The target, a ChrB C-terminal domain-containing protein, presents a chemically mixed site, with acidic, basic and nonpolar side chains side by side on helices and loops. A binder has to cover the nonpolar surface while compensating any charged group it takes out of water. Every structure and binding effect described here is computed rather than measured.

Target sequence: MKWVTRERPKIDRIACPWLVMRFIDPAAEFLYVPRVEVMKVAEQTRAIPFDVPDVELGHHGDQCSFDAFIDKYQLNDPALLKLASIVRAADCNQLGLAPEAYGLLAISTGLSLNFANDHEMLGQGLIIYDALYAWCANMLAK

Starting antibody Fv: VH: QVQLQQSGTELKKPGASVKISCKATGYTSTNSLFEWIKQRPGHGLEWIGEIDPSDGGTNYNENFKGKATFTANTSSNTVYMQLSSLTSEDSAVYYCARYSARRVTDYWGQGTLVTVSA VL: DIVMTQSQKFMSTSVGDRVSVTCKASQNIIGELAWYQEKPGQSPKTLIYSASNRYSGVPDRFTGSASGTDFTLTITNVQSEDLAEYFCQQLFSSPYTFGGGTKLEIK

A model of the two together, with the target as the first chain:
């Protein structure tokens, strides 16, 4: 499937592609386009829009787009749910709720500064989220 | 209220061609994909393909390449399907439908009956 | 091509009953499935998209669900006007194939 969101990702728009590739659609292709073009590109390409206003896979109340994916696809992996709390803390500016959220925000900001190409940024972001997921799984095993 | 109005019933001889129109009214956007679907009794529904009227981009089911050709006229909000080299296998009801960015086929045309007989 | 199988071609039920129409995909389609209703003499009407999302104006008694590659359209409190043929379609990968249909009869 094709998936489309607004360009210049930081947190959700890297975390959600990681979640899709690891748990939902291993053959996913991601499109990063200007915000005003997201819904037009979705119509033209059958891509699934995410993390933009008024879409199913976006922010709802206190939940971020990462949470919407977990709910939609009924994901119940305990390490993933722990990771979701970290993503939510970093993305919704509630950094005090998870100590890892400060580091995630700092690293995500740094990736955005280092990479003008969103697909290159995504490639590096996958490594970070694989590591953070492994961290969550290790902590739960203790 | 969006409506898809298709052209009327066609009676054709083998070897002829036919062009079916699908006009969208009540919604003037040309950004949605339009789909074509074939329905024969006992054979269910077959997806023929789709057209993006904004740039003329098409995607055909391989089984209909060379059989079906899609075109669009954006000034009249109309899409077309031409069926060539008609045989009795092409006798069916043909639907146009509209796909939207919310990943829903939100409107279906009324269907066009094509009958191919000697 | 992805094969969509509706194993029951005909079902019979009574007003007020609960009925389930099933559809199986030949591979993972990540819930990219639609359900359509075709009443006699009418064109198809979209009931459900993305496996479980009800289209606008569709009564609450129509519910879509998914488990892996198995998809179910459930109709509760069946009404006489639900006499129709029901089709599934996968929207995951071109060509976007349909199930063979299930005709629902109301006694």
């Amino acid at each position: 499937m094709k998936w489309v969101t607004r360009e210049r990702p930081k947190i959700d728009r890297i975390a959600c592609p990681w979640l899709v590739m690891r748990f939902i659609d291993p053959a996913a292709e991601f499109l990063y386009v200007p915000r005003v073009e997201v819904m037009k590109v979705a119509e033209q390409t059958r891509a699934i829009p995410f993390d933009v206003p008024d879409v199913e896979l976006g922010h709802h109340g206190d939940q971020c787009s990462f949470d919407a994916f977990i709910d939609k696809y009924q994901l119940n992996d305990p390490a993933l749910l722990k990771l979701a709390s970290i993503v939510r803390a970093a993305d919704c500016n509630q950094l005090g709720l998870a100590p890892e959220a400060y580091g995630l925000l700092a690293i995500s900001t740094g990736l955005s500064l280092n990479f003008a190409n969103d697909h290159e940024m995504l490639g590096q972001g996958l490594i970070i989220y694989d590591a953070l997921y492994a961290w969550c799984a290790n902590m739960l095993a203790k | 209220q969006v409506q898809l109005q298709q052209s009327g019933t066609e009676l054709k001889k083998p070897g002829a061609s036919v062009k079916i129109s699908c006009k969208a009214t009540g919604y003037t956007s040309t950004n949605s994909l339009f789909e074509w679907i074939k329905q024969r009794p006992g054979h269910g529904l077959e997806w023929i393909g789709e057209i993006d009227p904004s740039d003329g981009g098409t995607n055909y089911n391989e089984n209909f390449k060379g059989k079906a050709t899609f075109t669009a006229n954006t000034s009249s909000n109309t899409v077309y399907m031409q069926l060539s080299s008609l045989t009795s296998e092409d006798s069916a009801v043909y639907y146009c439908a509209r796909y939207s960015a919310r990943r829903v086929t939100d409107y279906w045309g009324q269907g066009t009956l094509v009958t191919v007989s000697a | 091509d992805i094969v969509m199988t509706q194993s029951q071609k005909f079902m019979s039920t009574s007003v007020g009953d609960r009925v389930s129409v099933t559809c199986k995909a030949s591979q993972n389609i990540i819930g990219e499935l639609a359900w359509y209703q075709e009443k006699p003499g009418q064109s198809p009407k979209t009931l459900i998209y993305s496996a479980s999302n009800r289209y606008s104006g569709v009564p609450d008694r129509f519910t879509g669900s998914a488990s892996g590659t198995d998809f179910t359209l459930t109709i509760t409190n069946v009404q006489s006007e639900d006499l129709a043929e029901y089709f599934c379609q996968q929207l995951f990968s071109s060509p976007y194939t349909f199930g063979g249909g299930t005709k629902l009869e109301i006694k």

HC and LC mark the binder's heavy and light chains, and residues without either label belong to the target. Numbering is sequential along each chain.

In the starting model, R46 forms salt bridges with HC E35 and HC E50 and is flanked by HC L33, HC Y99 and LC Y96. The heavy chain also meets the helical residues M39, A42, E43 and Q44, while the light chain covers M1, W3 and I24. This design is the first running best.

## Mutant 1: HC D52E

Modelling of HC D52E against the target places it level with the running best. The aspartate in CDR-H2 rests against Q44, as does the longer glutamate, while HC A101 loses contact with A42. The extra methylene appears to add nothing, and the aspartate stays.

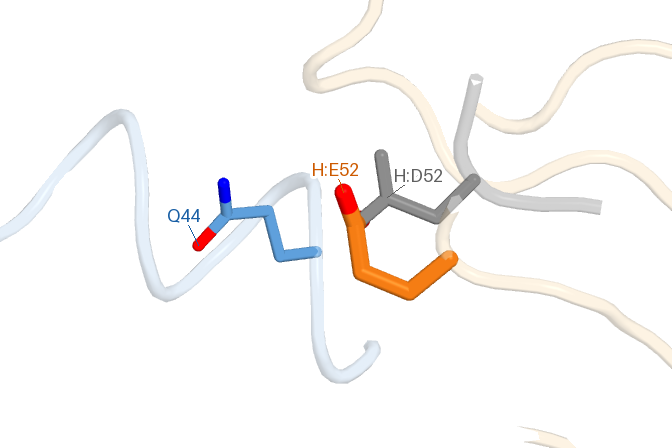
HC D52E beside Q44, with the old side chain in gray, the new one in orange and target residues in blue. Throughout, dashed lines are the polar contacts of just the one model drawn; the discussion ignores those that don't recur across predictions.

## Mutant 2: LC F92L + LC Y96W

With LC F92L + LC Y96W, the predicted hold on the target is looser. Both CDR-L3 positions keep their partners, M1 for LC 92 and R46 for LC 96, and HC R103 gains a hydrogen bond to the R46 backbone. The contacts do not explain the loss, nor can it be assigned to either mutation. Neither is kept.

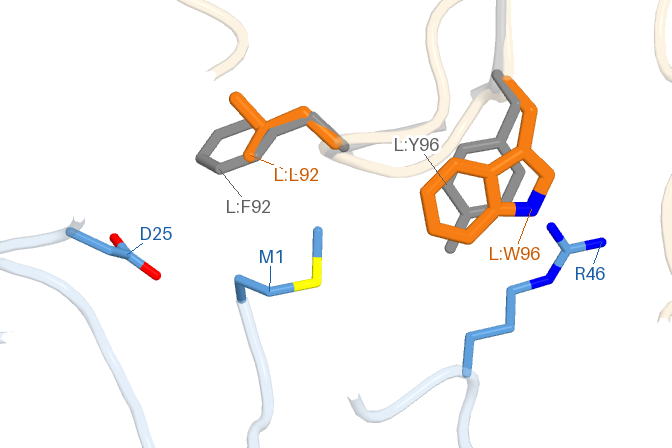
LC F92L + LC Y96W with M1, D25 and R46.

## Mutant 3: HC Y99D

After HC Y99D, the binder is expected to show a large loss in affinity relative to the running best. The CDR-H3 tyrosine lies against R46, whereas the mutant cannot be placed reliably on the target. Aspartate might seem a natural partner for arginine, but it removes a broad ring and probably crowds negative charge around a residue already paired with glutamates. The tyrosine stays.

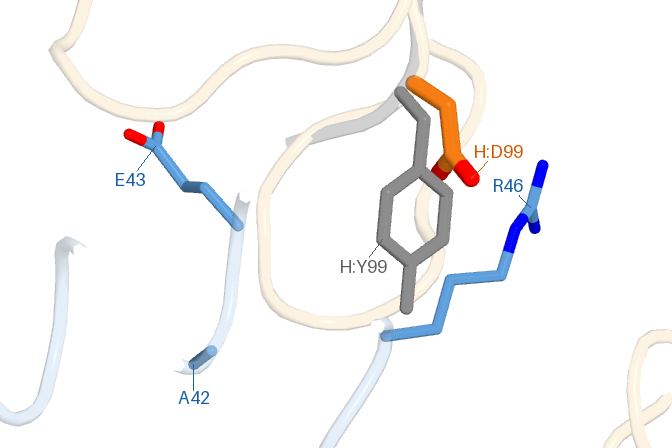
HC Y99D laid onto the earlier design's pose, with A42, E43 and R46.

## Mutant 4: LC I30Y

For LC I30Y, the computed consequence for complex formation is a large loss. The CDR-L1 isoleucine sits against the nonpolar cluster of M1, W3 and I24, and the tyrosine version has no dependable binding geometry. A long, rigid ring may not fit where a compact branched side chain does, and the isoleucine is retained.

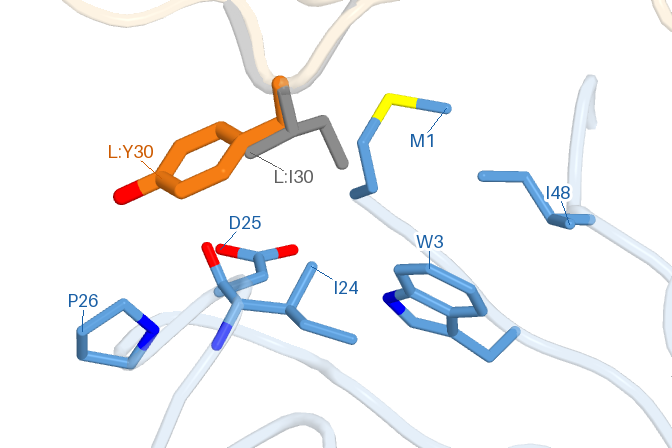
LC I30Y laid onto the earlier design's pose, with M1, W3, I24, D25, P26 and I48.

## Mutant 5: HC L33F + HC Y99T

Introducing HC L33F + HC Y99T sharply lowers the predicted affinity. HC L33, in CDR-H1, touches E43, Q44 and R46, and HC Y99 also borders R46. The mutant's placement is too uncertain to give new contacts. Losing the ring at HC 99 could suffice, as mutant 3 suggests, though phenylalanine may also crowd the site. Both are dropped.

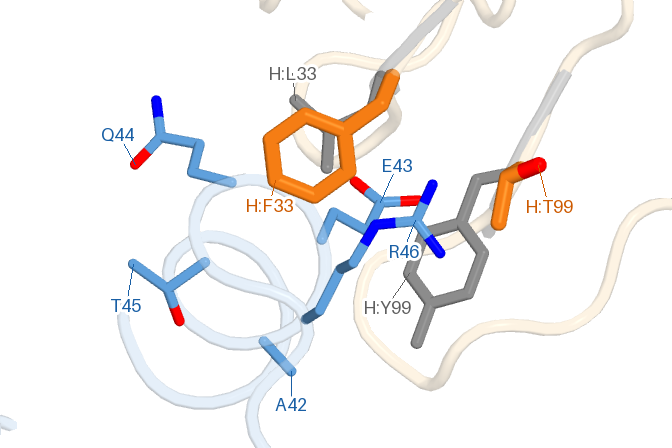
HC L33F + HC Y99T laid onto the earlier design's pose, with A42, E43, Q44, T45 and R46.

## Mutant 6: LC F92I

Versus the running best, LC F92I is predicted to bind worse. Phenylalanine contacts M1, while isoleucine leaves the complex poorly defined. Methionine often associates well with aromatic faces, so this result and mutant 2 suggest that hydrophobicity alone is not enough here. The phenylalanine stays.

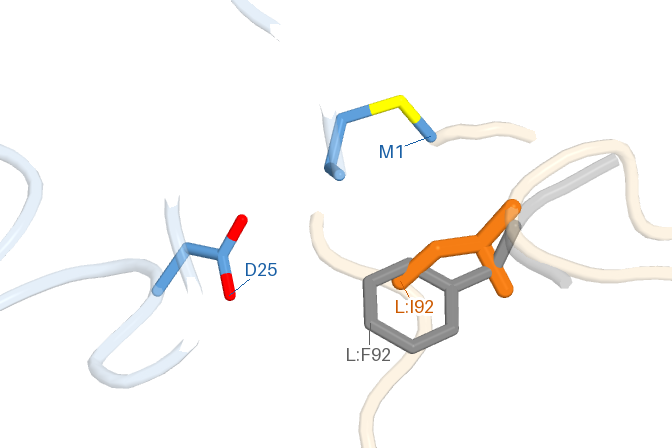
LC F92I with M1 and D25.

## Mutant 7: HC S32P

Modelling places HC S32P above the running best. The serine only grazes E43, whereas proline settles against it. The hydrogen bond from HC S54 to Q44 and the contact of HC A101 with A42 both disappear. Closer packing and a stiffer CDR-H1 plausibly outweigh these losses, and this mutant becomes the running best.

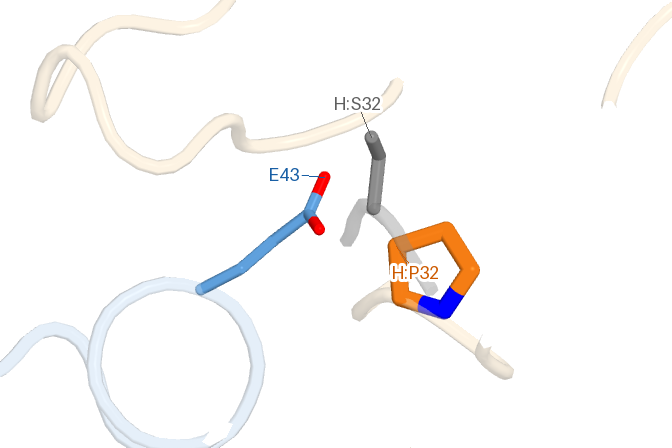
HC S32P beside E43.

## Mutant 8: HC Y99D

With HC Y99D on the proline background, the computed hold on the target is again much looser. The tyrosine now touches E43 as well as R46, and aspartate once more yields no reliable complex. Nearby E43 offers a further reason for a negative charge to be unwelcome. The mutation is discarded.

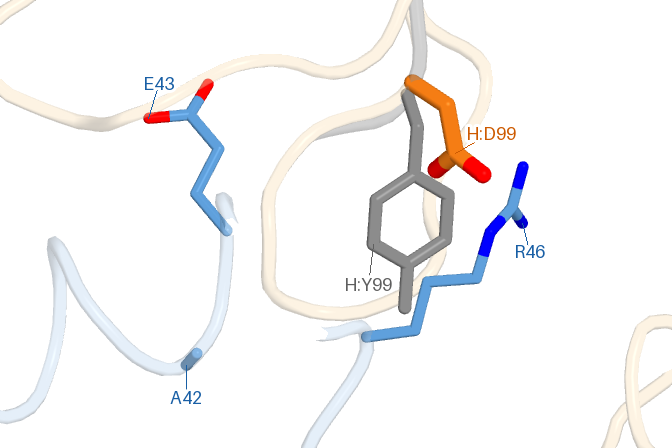
HC Y99D laid onto the earlier design's pose, with A42, E43 and R46.

## Mutant 9: HC T30R

After HC T30R, the binder is expected to show about the same affinity as the running best. The CDR-H1 threonine brushes E43, and the arginine makes no lasting contact. An opposite charge nearby evidently does not guarantee a salt bridge, perhaps because the flexible side chain remains solvated. The threonine stays.

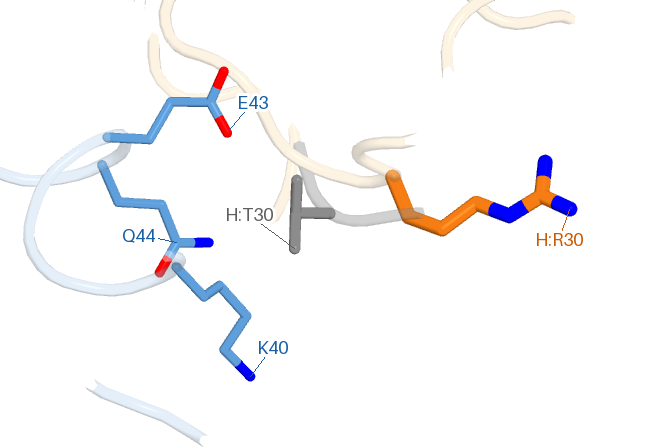
HC T30R with K40, E43 and Q44.

## Mutant 10: LC I30F + LC F92Y

For LC I30F + LC F92Y, the predicted consequence is a large loss of binding. The original residues both touch M1, with LC I30 also reaching W3 and I24, and the mutant has no trustworthy pose. The result echoes the ring at LC 30 in mutant 4, although the added hydroxyl at LC 92 may contribute. Neither is kept.

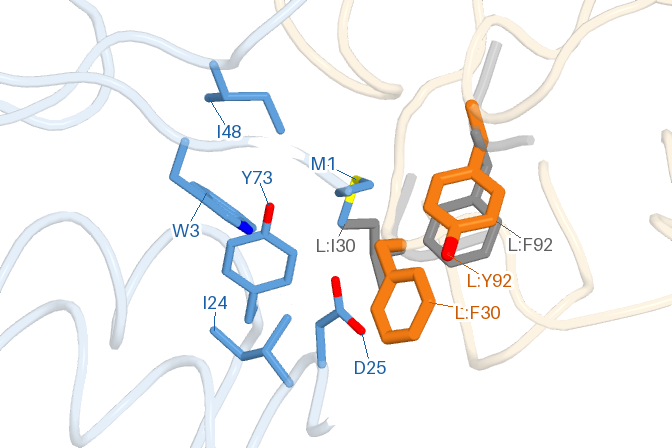
LC I30F + LC F92Y with M1, W3, I24, D25, I48 and Y73.

## Mutant 11: HC T30S + LC Y96E

Introducing HC T30S + LC Y96E greatly lowers the computed affinity. HC T30 has only marginal contact with E43, while LC Y96 lines the space around R46. The new contacts cannot be read with confidence. Glutamate is the likelier cause, since it trades another ring beside R46 for an acid, but the pair does not isolate it. Both are dropped.

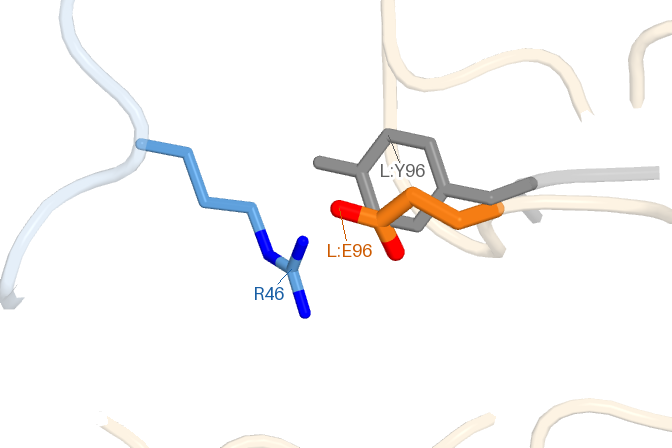
LC Y96E beside R46.

## Mutant 12: HC L33A

Versus the running best, HC L33A is predicted to bind worse. Leucine contacts Q44 and R46, and alanine holds no steady contact with the target. The truncation probably leaves a gap beside the aliphatic parts of these side chains, so the leucine is retained.

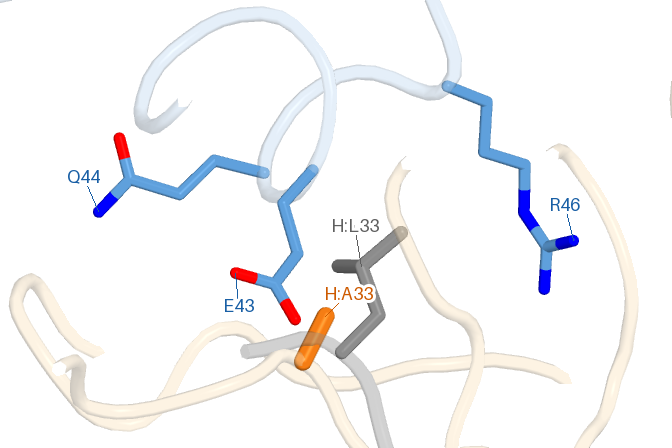
HC L33A with E43, Q44 and R46.

## Mutant 13: HC E35W + HC A101Y

Modelling places HC E35W + HC A101Y far below the running best. HC E35 forms a salt bridge with R46, and HC A101 in CDR-H3 lies against E43. The mutant finds no well-defined position. Lost charge pairing, added bulk against the helix, or both could be responsible, and neither mutation is kept.

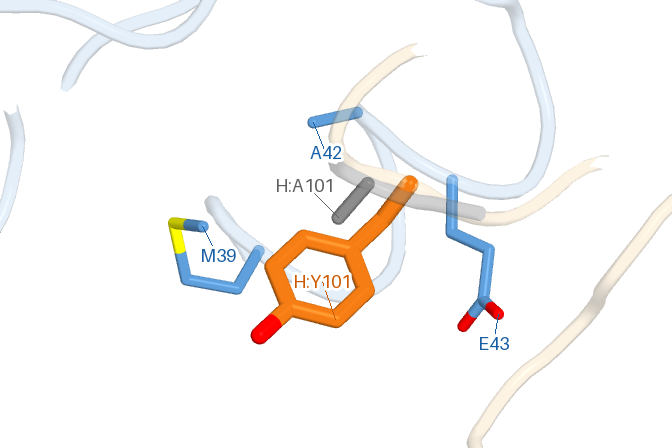
HC A101Y laid onto the earlier design's pose, with M39, A42 and E43.

## Mutant 14: HC Y99W + HC R102L

With HC Y99W + HC R102L, the predicted hold on the target is tighter. Tryptophan keeps the tyrosine's contacts with E43 and R46, and neither residue at HC 102 steadily touches the target. HC R103 gains hydrogen bonds to the backbone of R46 and A47, and HC S54 regains its bond to Q44. The broader ring may suit the arginine, or the leucine may alter how CDR-H3 sits, so the credit cannot be divided. Both mutations join the running best.

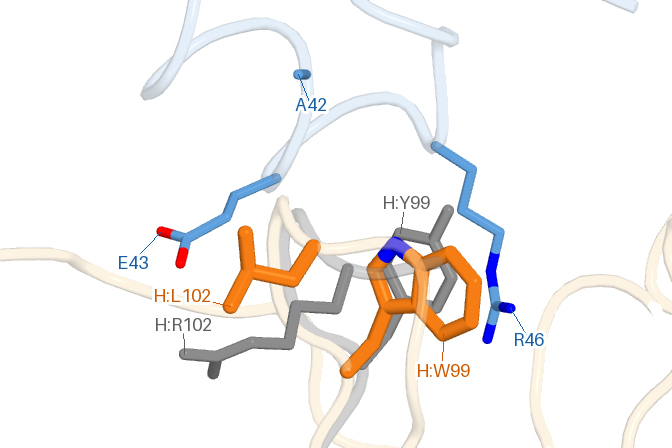
HC Y99W + HC R102L with A42, E43 and R46.

## Mutant 15: HC N31S

After HC N31S, the expected affinity is on a par with the running best. The CDR-H1 asparagine skims E43 and Q44, and serine skims only E43. Such peripheral contacts seem to contribute little, and the asparagine stays.

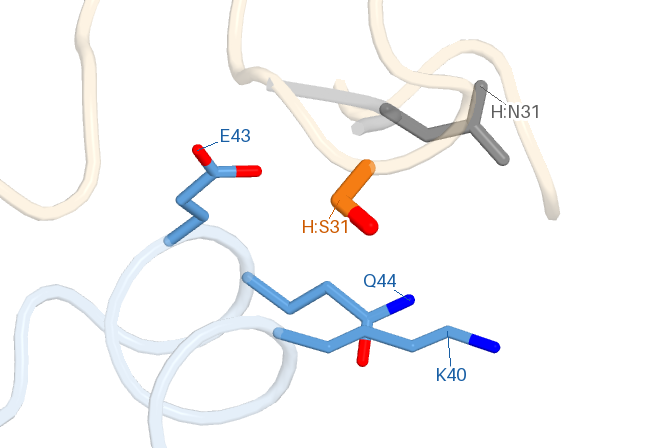
HC N31S with K40, E43 and Q44.

## Mutant 16: LC G31L

For LC G31L, the computed consequence for complex formation is a gain. The CDR-L1 glycine has no stable target contact, whereas leucine reaches the helical residues K72 and Y73. HC A101 also recovers its contact with A42. Leucine probably buries new surface against the lysine's hydrocarbon chain and the tyrosine ring. This mutant becomes the running best.

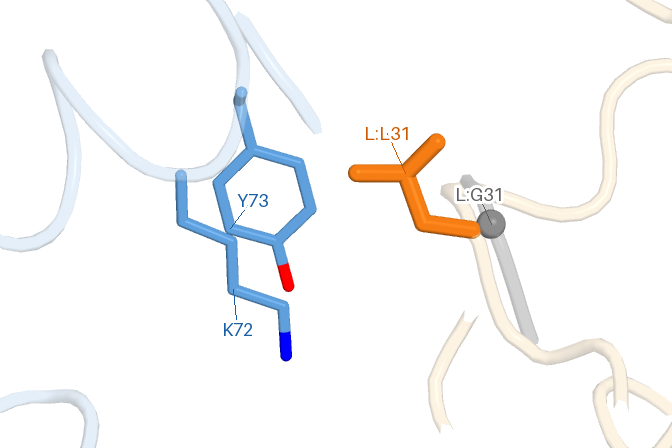
LC G31L with K72 and Y73.

## Mutant 17: HC E35W + HC E50S

Introducing HC E35W + HC E50S sharply lowers the predicted affinity. The salt bridges from these glutamates to R46 vanish, with tryptophan scarcely reaching the arginine and serine making no steady contact. LC Y96 gains a hydrogen bond to R46, but HC L33 and HC S54 lose their contacts with Q44. A neutral partner apparently cannot replace the charge pairing, and both glutamates are retained.

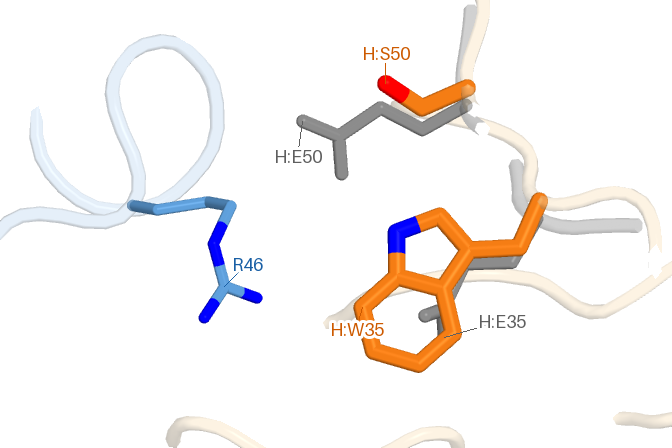
HC E35W + HC E50S beside R46.

## The resulting design

The overall best is mutant 16, which carries HC S32P + HC Y99W + HC R102L + LC G31L. It is predicted to bind far better than the start, with a confidently modelled interface.

Final sequence: VH: QVQLQQSGTELKKPGASVKISCKATGYTSTNPLFEWIKQRPGHGLEWIGEIDPSDGGTNYNENFKGKATFTANTSSNTVYMQLSSLTSEDSAVYYCARWSALRVTDYWGQGTLVTVSA VL: DIVMTQSQKFMSTSVGDRVSVTCKASQNIILELAWYQEKPGQSPKTLIYSASNRYSGVPDRFTGSASGTDFTLTITNVQSEDLAEYFCQQLFSSPYTFGGGTKLEIK

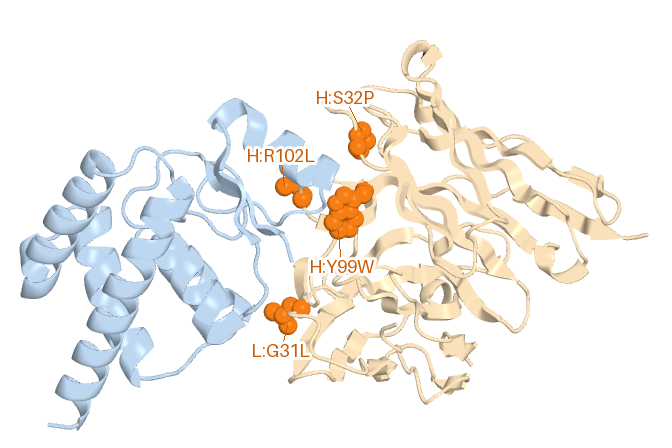
The whole final complex, with the target in pale blue, the binder in pale orange and side chains that differ from the start as orange spheres.

## What the target favors

The predictions favor a pocket built around R46, with glutamates at HC 35 and HC 50, leucine at HC 33, and aromatic rings at HC 99 and LC 96. Tryptophan at HC 99 is favored in combination with HC L102. HC R103 supports this core by hydrogen bonding to the backbone of R46 and A47 and contacting I48.

Along the neighboring helix, the final model has HC A101 against M39, A42 and E43, and hydrogen bonds from HC T30 to E43 and HC S54 to Q44. Proline is favored at HC 32, possibly for loop shape, since its E43 contact is not prominent in that model. On the light chain, the predictions favor isoleucine at LC 30 for M1, W3 and I24, phenylalanine at LC 92 for M1, and leucine at LC 31 for K72 and Y73.

They argue against removing the glutamate pair, exchanging the rings around R46 for acids, truncating HC L33, placing a ring at LC 30, or making LC 92 aliphatic. The single substitutions tried at HC 30, HC 31 and HC 52 leave predicted binding about the same.